Replacements in a minibinder against an FCP1 homology domain-containing protein

The target was an FCP1 homology domain-containing protein from unclassified Candidatus Saccharibacteria.

Target sequence: MGDGEDMAGAIKNMKPALYLDIDGVLLANEENLAIGAAEFIKYAADNFDVYWLTTHCMDGTTGHAIEYLQRGSDEDLRPWLEKFKPVTWSLKKTEAIDFTKPFLWFDDDCFSGEKIDLHEHGVFNSWIEVNLAKYPDQMVHELKLLKSIVEEG

Starting binder sequence: MSEEEKEIEERYEFLLSRAASQISSLAEAFSDLSEEEKKELGSEFFESSFEMAAKQISNPDALTRFAKELFEEILEKLGIESFPEFNQ

The two are predicted to dock like this:
């Protein structure tokens, strides 16, 4: 008999993907990292499959995104940022998302067509709205979410 | 009031505010649904939001309060009188 752990273990061992925008999520503005973003970046890079879901990677490369974000940080974050992979899309960011696996998408914006795609796949709470204008330290809270996922998975 | 209690209350208010913003956005995107379809959306949103909040709110009384306020927020934003709170 396989024990009941085999199926539960396989589900718990699925590593969720993270899809991250830069502006309004990891940067509060062009010159300043969002509060808590450095620790969020490190934890995400160390524990999750992370993708740049940002217009800064539309050419399929990450160098611009890394240097753009690094300008907002006194600490050298490049060792962690280099682990994030680029994706591209044409009309909707949801084109770049792998819906066959669990994921979280951190973004300050989500268009109606993208909301429809999320709903049709039954995953509309996978978009995590970020609003740094209202909650300047939101990424501190979102780090706790990531930690809770890792501790429960 | 302790620092831990302040952090818990701040987390609660943040999670509820974010859920309210999300359901408002969904209500706009799906404004042409039938009443029965809106109830289904409400149930799906409630279950998902509650499960995510339960990972972050450890106090049982606070989590119960969150569920009640989330339920009321969903009713208001979707313009419905009721829905099953958990996926049936």

All structures and outcomes here were computed, and none was confirmed by experiment.

Trial 1 made the replacement M52P in binder helix 2, where methionine lay against target N125, I128 and L145. Predicted affinity decreased, and the starting design remained the incumbent. The variant could not be placed reliably on the target, probably because proline disrupts a helix.

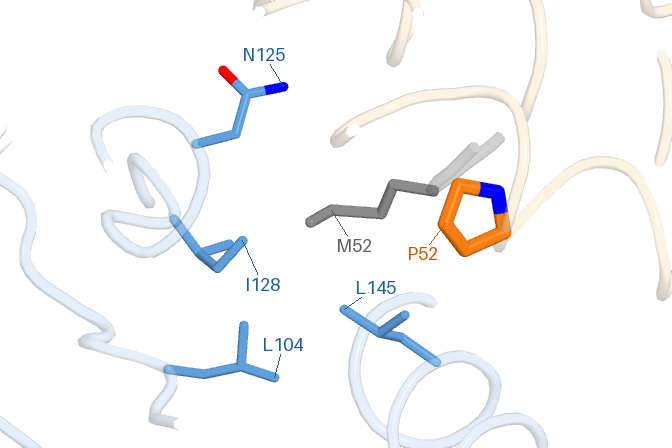
M52P overlaid on the earlier pose near target L104, N125, I128 and L145, with the old side chain gray, the new one orange and target residues blue. Only one of the repeated predictions is pictured each time, with dashes for its possible hydrogen bonds; the description keeps to bonds found in a majority of the models.

Trial 2 combined F14L in helix 1 with K55R in helix 2. The phenylalanine had touched target Y135, Q138 and H141, and the lysine had formed a salt bridge with target E152. Predicted binding was essentially unchanged, and neither was kept. Leucine reached the same three residues, whereas arginine gave up the salt bridge and only grazed the target, suggesting that this charge pair was dispensable.

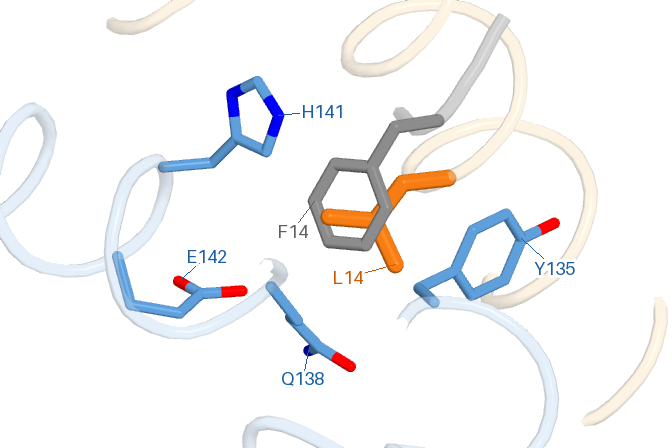
F14L beside target Y135, Q138, H141 and E142.

Trial 3 paired A29M, at a helix 1 alanine resting against target K115, with K55Y, at the lysine bridging to target E152. The pair was predicted to be damaging and was dropped. No dependable complex emerged, and either larger side chain might have crowded the interface.

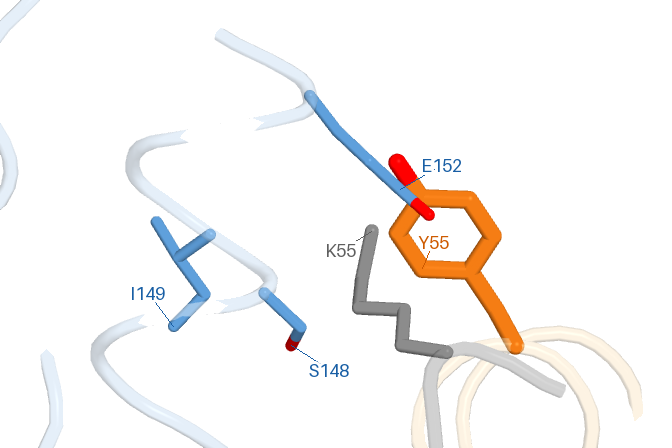
K55Y overlaid on the earlier pose near target S148, I149 and E152.

Trial 4 tested K55Y alone, again replacing the partner of target E152. Predicted binding was reduced, so the incumbent stood. Tyrosine by itself left the binder's placement uncertain. Since arginine had lost the salt bridge without evident cost, the bulky, rigid ring was the likelier cause.

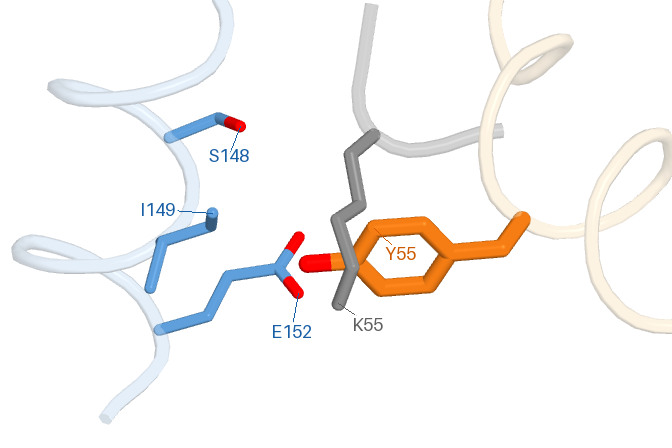
K55Y alone, superimposed on the earlier pose beside target S148, I149 and E152.

Trial 5 introduced S17W and L26W in helix 1 and F45E and M52K in helix 2. The serine had hydrogen-bonded to target K134 and Y135. The leucine had touched target K115 and F124, the phenylalanine target F124 and N125, and the methionine target N125, I128 and L145. The modelled interface deteriorated, and the set was discarded. No reliable arrangement was found; added bulk or new charges against nonpolar surface could have been responsible.

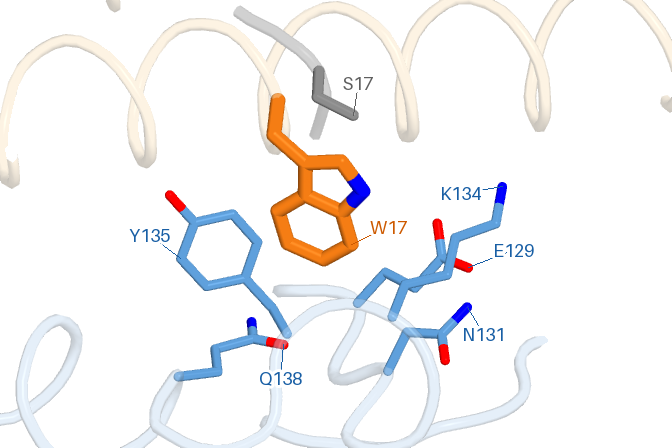
S17W with target E129, N131, K134, Y135 and Q138.

Trial 6 made R18N and E44D. The helix 1 arginine had lain against target I128 and formed a salt bridge with target E142, while the helix 2 glutamate had touched target F124. The pair was expected to reduce affinity and was not retained. The binding geometry became uncertain, perhaps because the shorter side chains could not reach their partners.

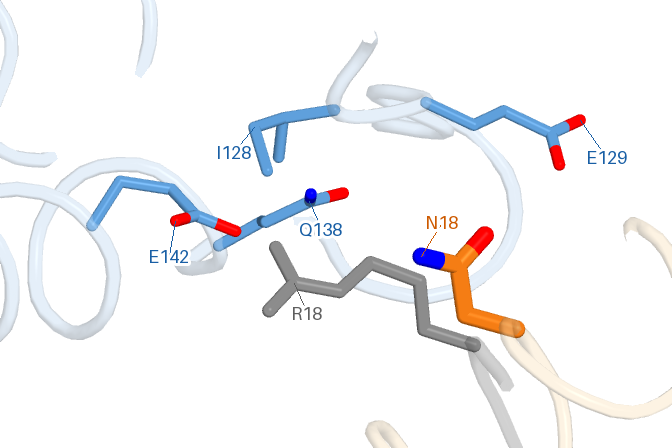
R18N near target I128, E129, Q138 and E142.

Trial 7 brought L41A and K55L into helix 2, replacing a leucine against target F124 and the lysine paired with target E152. Predicted affinity increased, and this variant became the incumbent. Binder A41 only brushed target H119, and binder L55 rested against target E152. Elsewhere, binder E7 gained a salt bridge with target K144, and binder R11 lost a hydrogen bond to target H141. Leucine may have suited the partly nonpolar target helix opposite position 55, but neither replacement was tested alone.

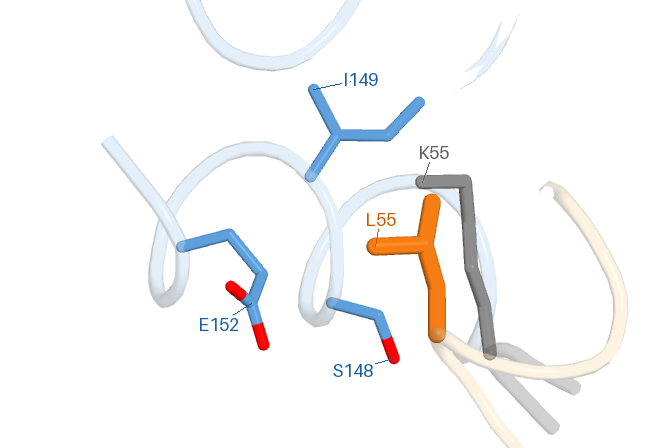
K55L facing target S148, I149 and E152.

Trial 8 tested S48Y at a helix 2 serine that touched target M7 and N125. The replacement was predicted to be damaging and was left out. The complex could not be modelled with confidence, possibly because there was too little room for an aromatic ring.

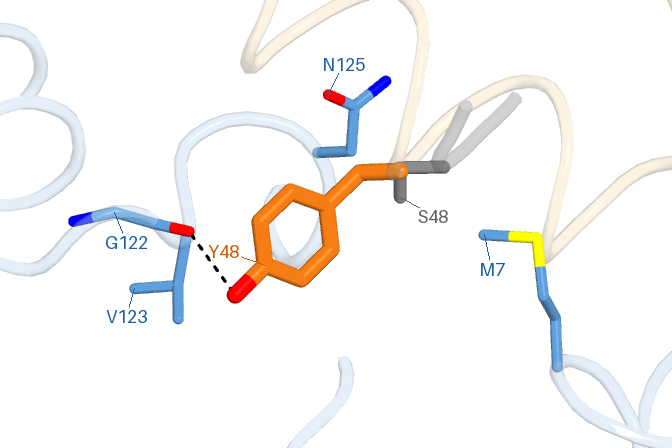
S48Y among target M7, G122, V123 and N125.

In trial 9, R18Y replaced the arginine that contacted target I128 and paired with target E142. Predicted binding was reduced, and arginine stayed. The variant had no well-defined placement. Tyrosine offers nonpolar surface but no positive charge, so it probably could not serve both partners as the long, flexible arginine had.

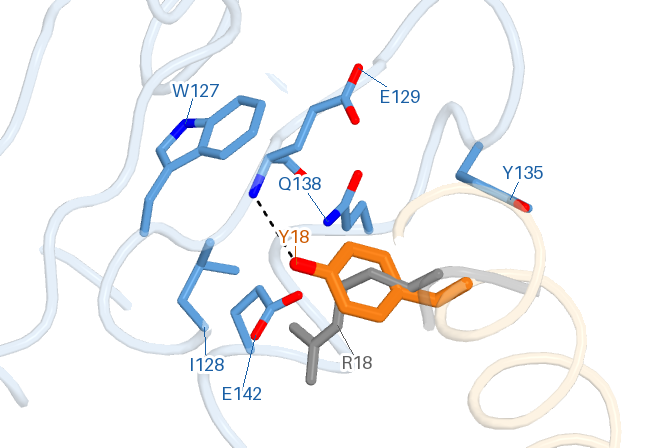
R18Y with target W127, I128, E129, Y135, Q138 and E142.

Trial 10 made F30M in helix 1, where phenylalanine lay against target I116 and H119. The modelled interface improved, and the replacement was carried forward. Methionine kept only the contact with target H119, while binder S25 gained a hydrogen bond to target K115. A flexible side chain may have let the two helices settle together more comfortably.

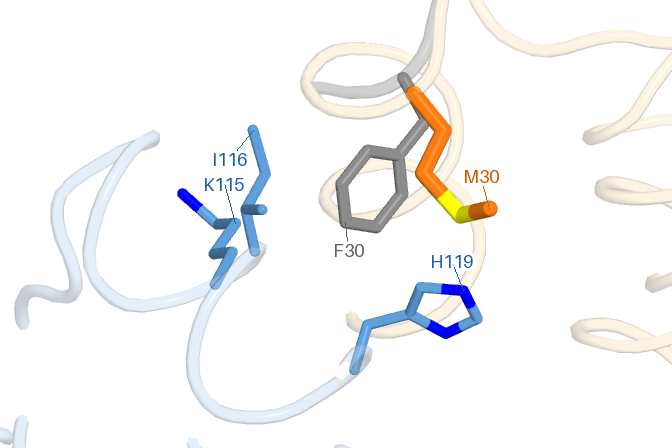
F30M beside target K115, I116 and H119.

Trial 11 combined R18K and A41N. The arginine had engaged target I128 and E142, and the alanine had scarcely reached target H119. Predicted affinity decreased sharply, and both were rejected. No trustworthy complex was obtained even though lysine preserved the charge. Arginine's reach and broad hydrogen-bonding tip may have mattered, although asparagine, a poor helix former, could also have contributed.

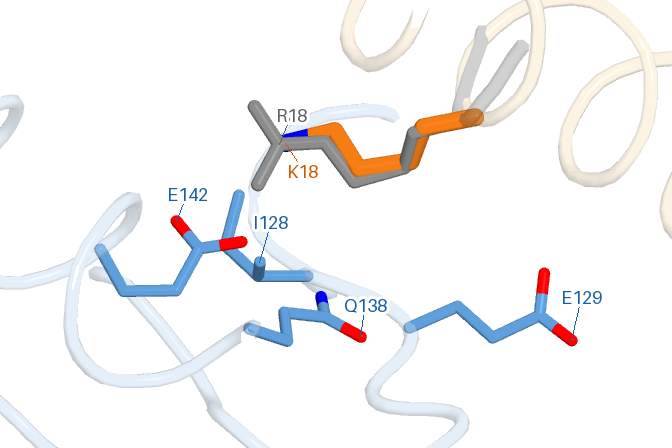
R18K overlaid on the earlier pose near target I128, E129, Q138 and E142.

Trial 12 joined F14R in helix 1 to F45S, E47D and E51Q in helix 2. Binder F14 had touched target Y135, Q138, H141 and E142, and binder F45 target F124 and N125. Binder E51 had hydrogen-bonded to the backbone of target A8, while binder E47 had no consistent partner. Predicted binding was greatly reduced, leaving the incumbent in place. The binder's position became uncertain, plausibly through the loss of two aromatic contact residues, though the effects could not be separated.

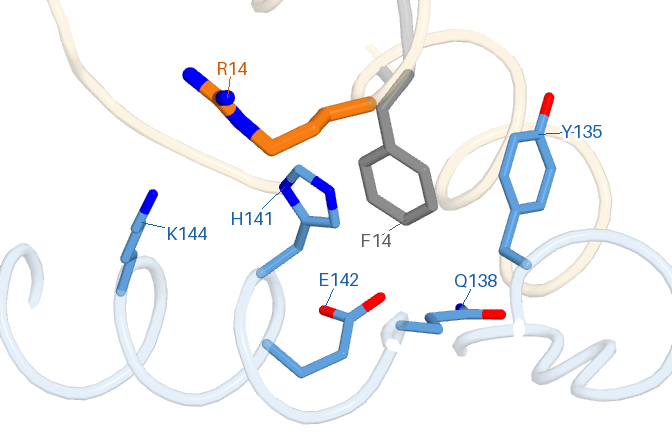
F14R overlaid on the earlier pose near target Y135, Q138, H141, E142 and K144.

Trial 13 made S17D in helix 1 and S49A in helix 2, at serines that hydrogen-bonded to target Y135 and N125 respectively. The pair was expected to enhance affinity and entered the incumbent. Aspartate kept the bond to target Y135, lay against that residue and added a salt bridge with target K134. Alanine hardly touched target N125, which now bonded to the backbone of binder F45. The new charge pair was a plausible reason, though alanine might also have steadied its helix.

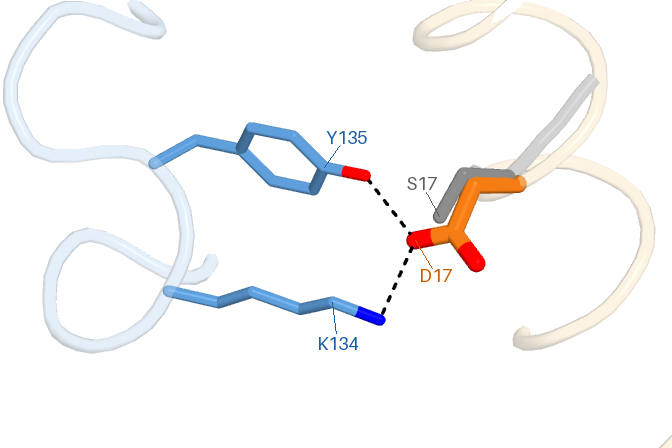
S17D next to target K134 and Y135.

Trial 14 tested R11T with E44Q. The helix 1 arginine had hydrogen-bonded to the backbone of target H141 and sat against the likewise positive target K144; the glutamate had touched target G122. The combination was predicted to be advantageous and was kept. Both new residues made only glancing contacts, and the backbone bond from binder F45 to target N125 disappeared. Relief of charge repulsion may have outweighed the lost bonds.

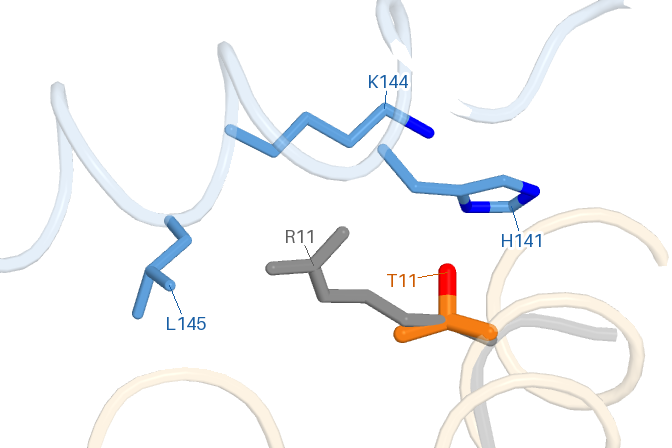
R11T near target H141, K144 and L145.

Trial 15 paired S25G in helix 1 with Q56M in helix 2, at residues touching target K115 and L145 respectively. Predicted affinity stayed about level, and neither was adopted. Glycine nearly lost contact, methionine reached target K144 as well as L145, and binder R18 and Q22 picked up extra packing. Gains and losses may have cancelled.

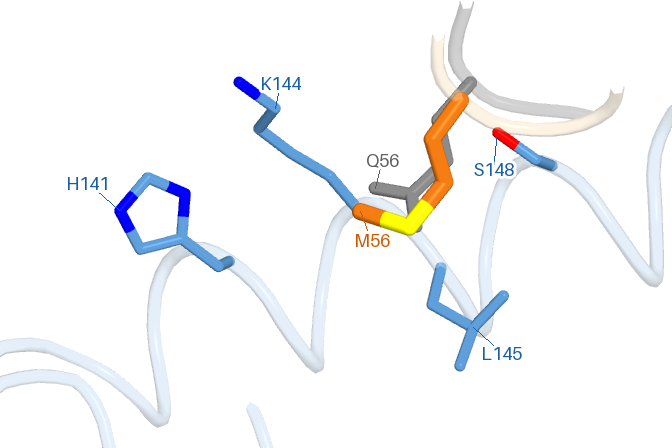
Q56M with target H141, K144, L145 and S148.

In trial 16, L55I replaced the leucine that rested on target E152 and hydrogen-bonded through its backbone to target S148. It was predicted to be tolerated but without benefit, so leucine remained. Isoleucine lay against target S148, and binder S48 gained a hydrogen bond to target N125. The two similarly sized aliphatic side chains seemed to serve equally well.

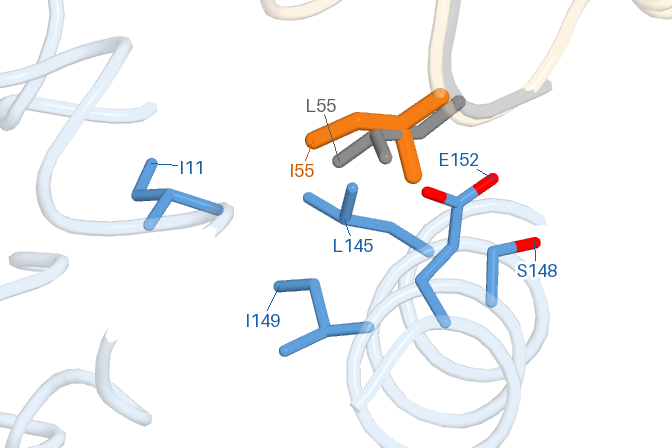
L55I beside target I11, L145, S148, I149 and E152.

Trial 17 combined L33Y in a loop, S48G and M52Q in helix 2, and I74V in helix 3. Binder L33 and I74 had no persistent target contacts. The serine had touched target N125, and the methionine by then only skimmed target L104, N125, I128 and L145. Predicted binding was improved, and all four were carried forward. Tyrosine reached target I116, glutamine hydrogen-bonded to the backbone of target N125, glycine made little contact and valine made no steady one. Binder A29 also gained contacts with target S112 and I116, and binder Q22 with target F124. The wider packing and new hydrogen bond may both have helped, but no single replacement could be credited.

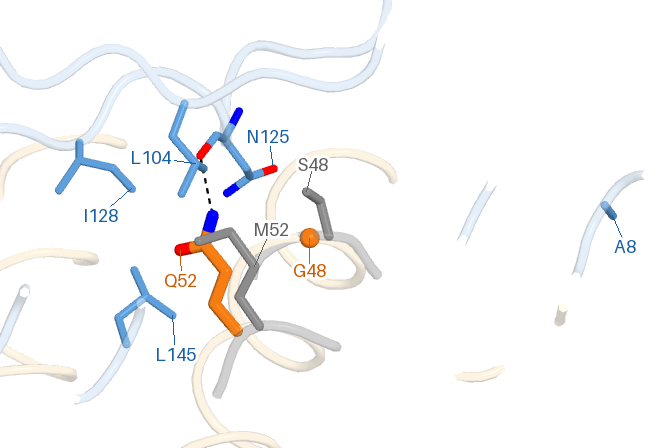
M52Q and S48G near target A8, L104, N125, I128 and L145.

Trial 18 made S58K and E81D at binder loop positions that lacked regular contact with the target. Predicted binding was about the same, and the incumbent was retained. Lysine only grazed target E152 and aspartate found no lasting partner, so both probably lay too far out to matter.

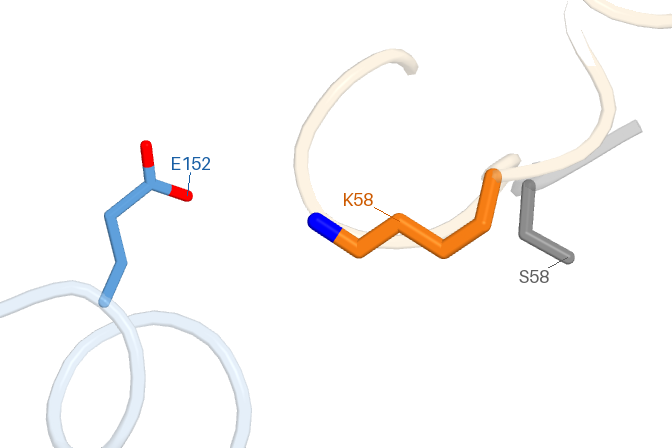
S58K with target E152.

The best design overall came from trial 17 and carried R11T, S17D, F30M, L33Y, L41A, E44Q, S48G, S49A, M52Q, K55L and I74V. Its predicted binding was greatly improved over the start, and its interface was modelled with confidence.

Final binder sequence: MSEEEKEIEETYEFLLDRAASQISSLAEAMSDYSEEEKKEAGSQFFEGAFEQAALQISNPDALTRFAKELFEEVLEKLGIESFPEFNQ

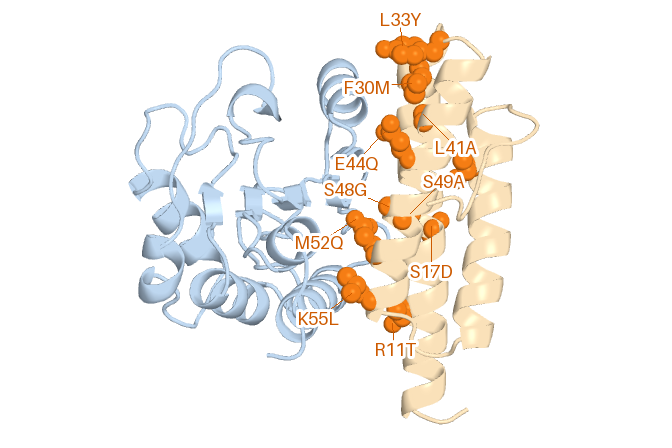
The whole final complex, with the target pale blue, the binder pale orange and side chains differing from the start as orange spheres.

Along binder helix 1, the predictions favored charges complementary to the target's: E7 for target K144, D17 for target K134, and R18 for target E142, with the arginine also covering target I128. Binder S21 and Q22 supplied hydrogen bonds to target E129 and the backbone of target W127. Around these, the favored design had nonpolar or aromatic side chains: binder F14 (where leucine appeared acceptable) on target Y135, Q138 and H141, binder L26 and F45 on target F124, binder M30 on target H119, and binder Y33 on target I116. In helix 2, the predictions favored an aliphatic residue at 55, glutamine at 52 to bond with the backbone of target N125, and small residues at 41, 48 and 49, although all of these arrived in combinations.

The predictions argued against proline at binder position 52 and tyrosine at 18, 48 or 55. With less certainty, because several replacements came together, they also disfavored other substitutes for binder R18, polar or charged residues at binder positions 14 and 45, and a positive charge beside target K144.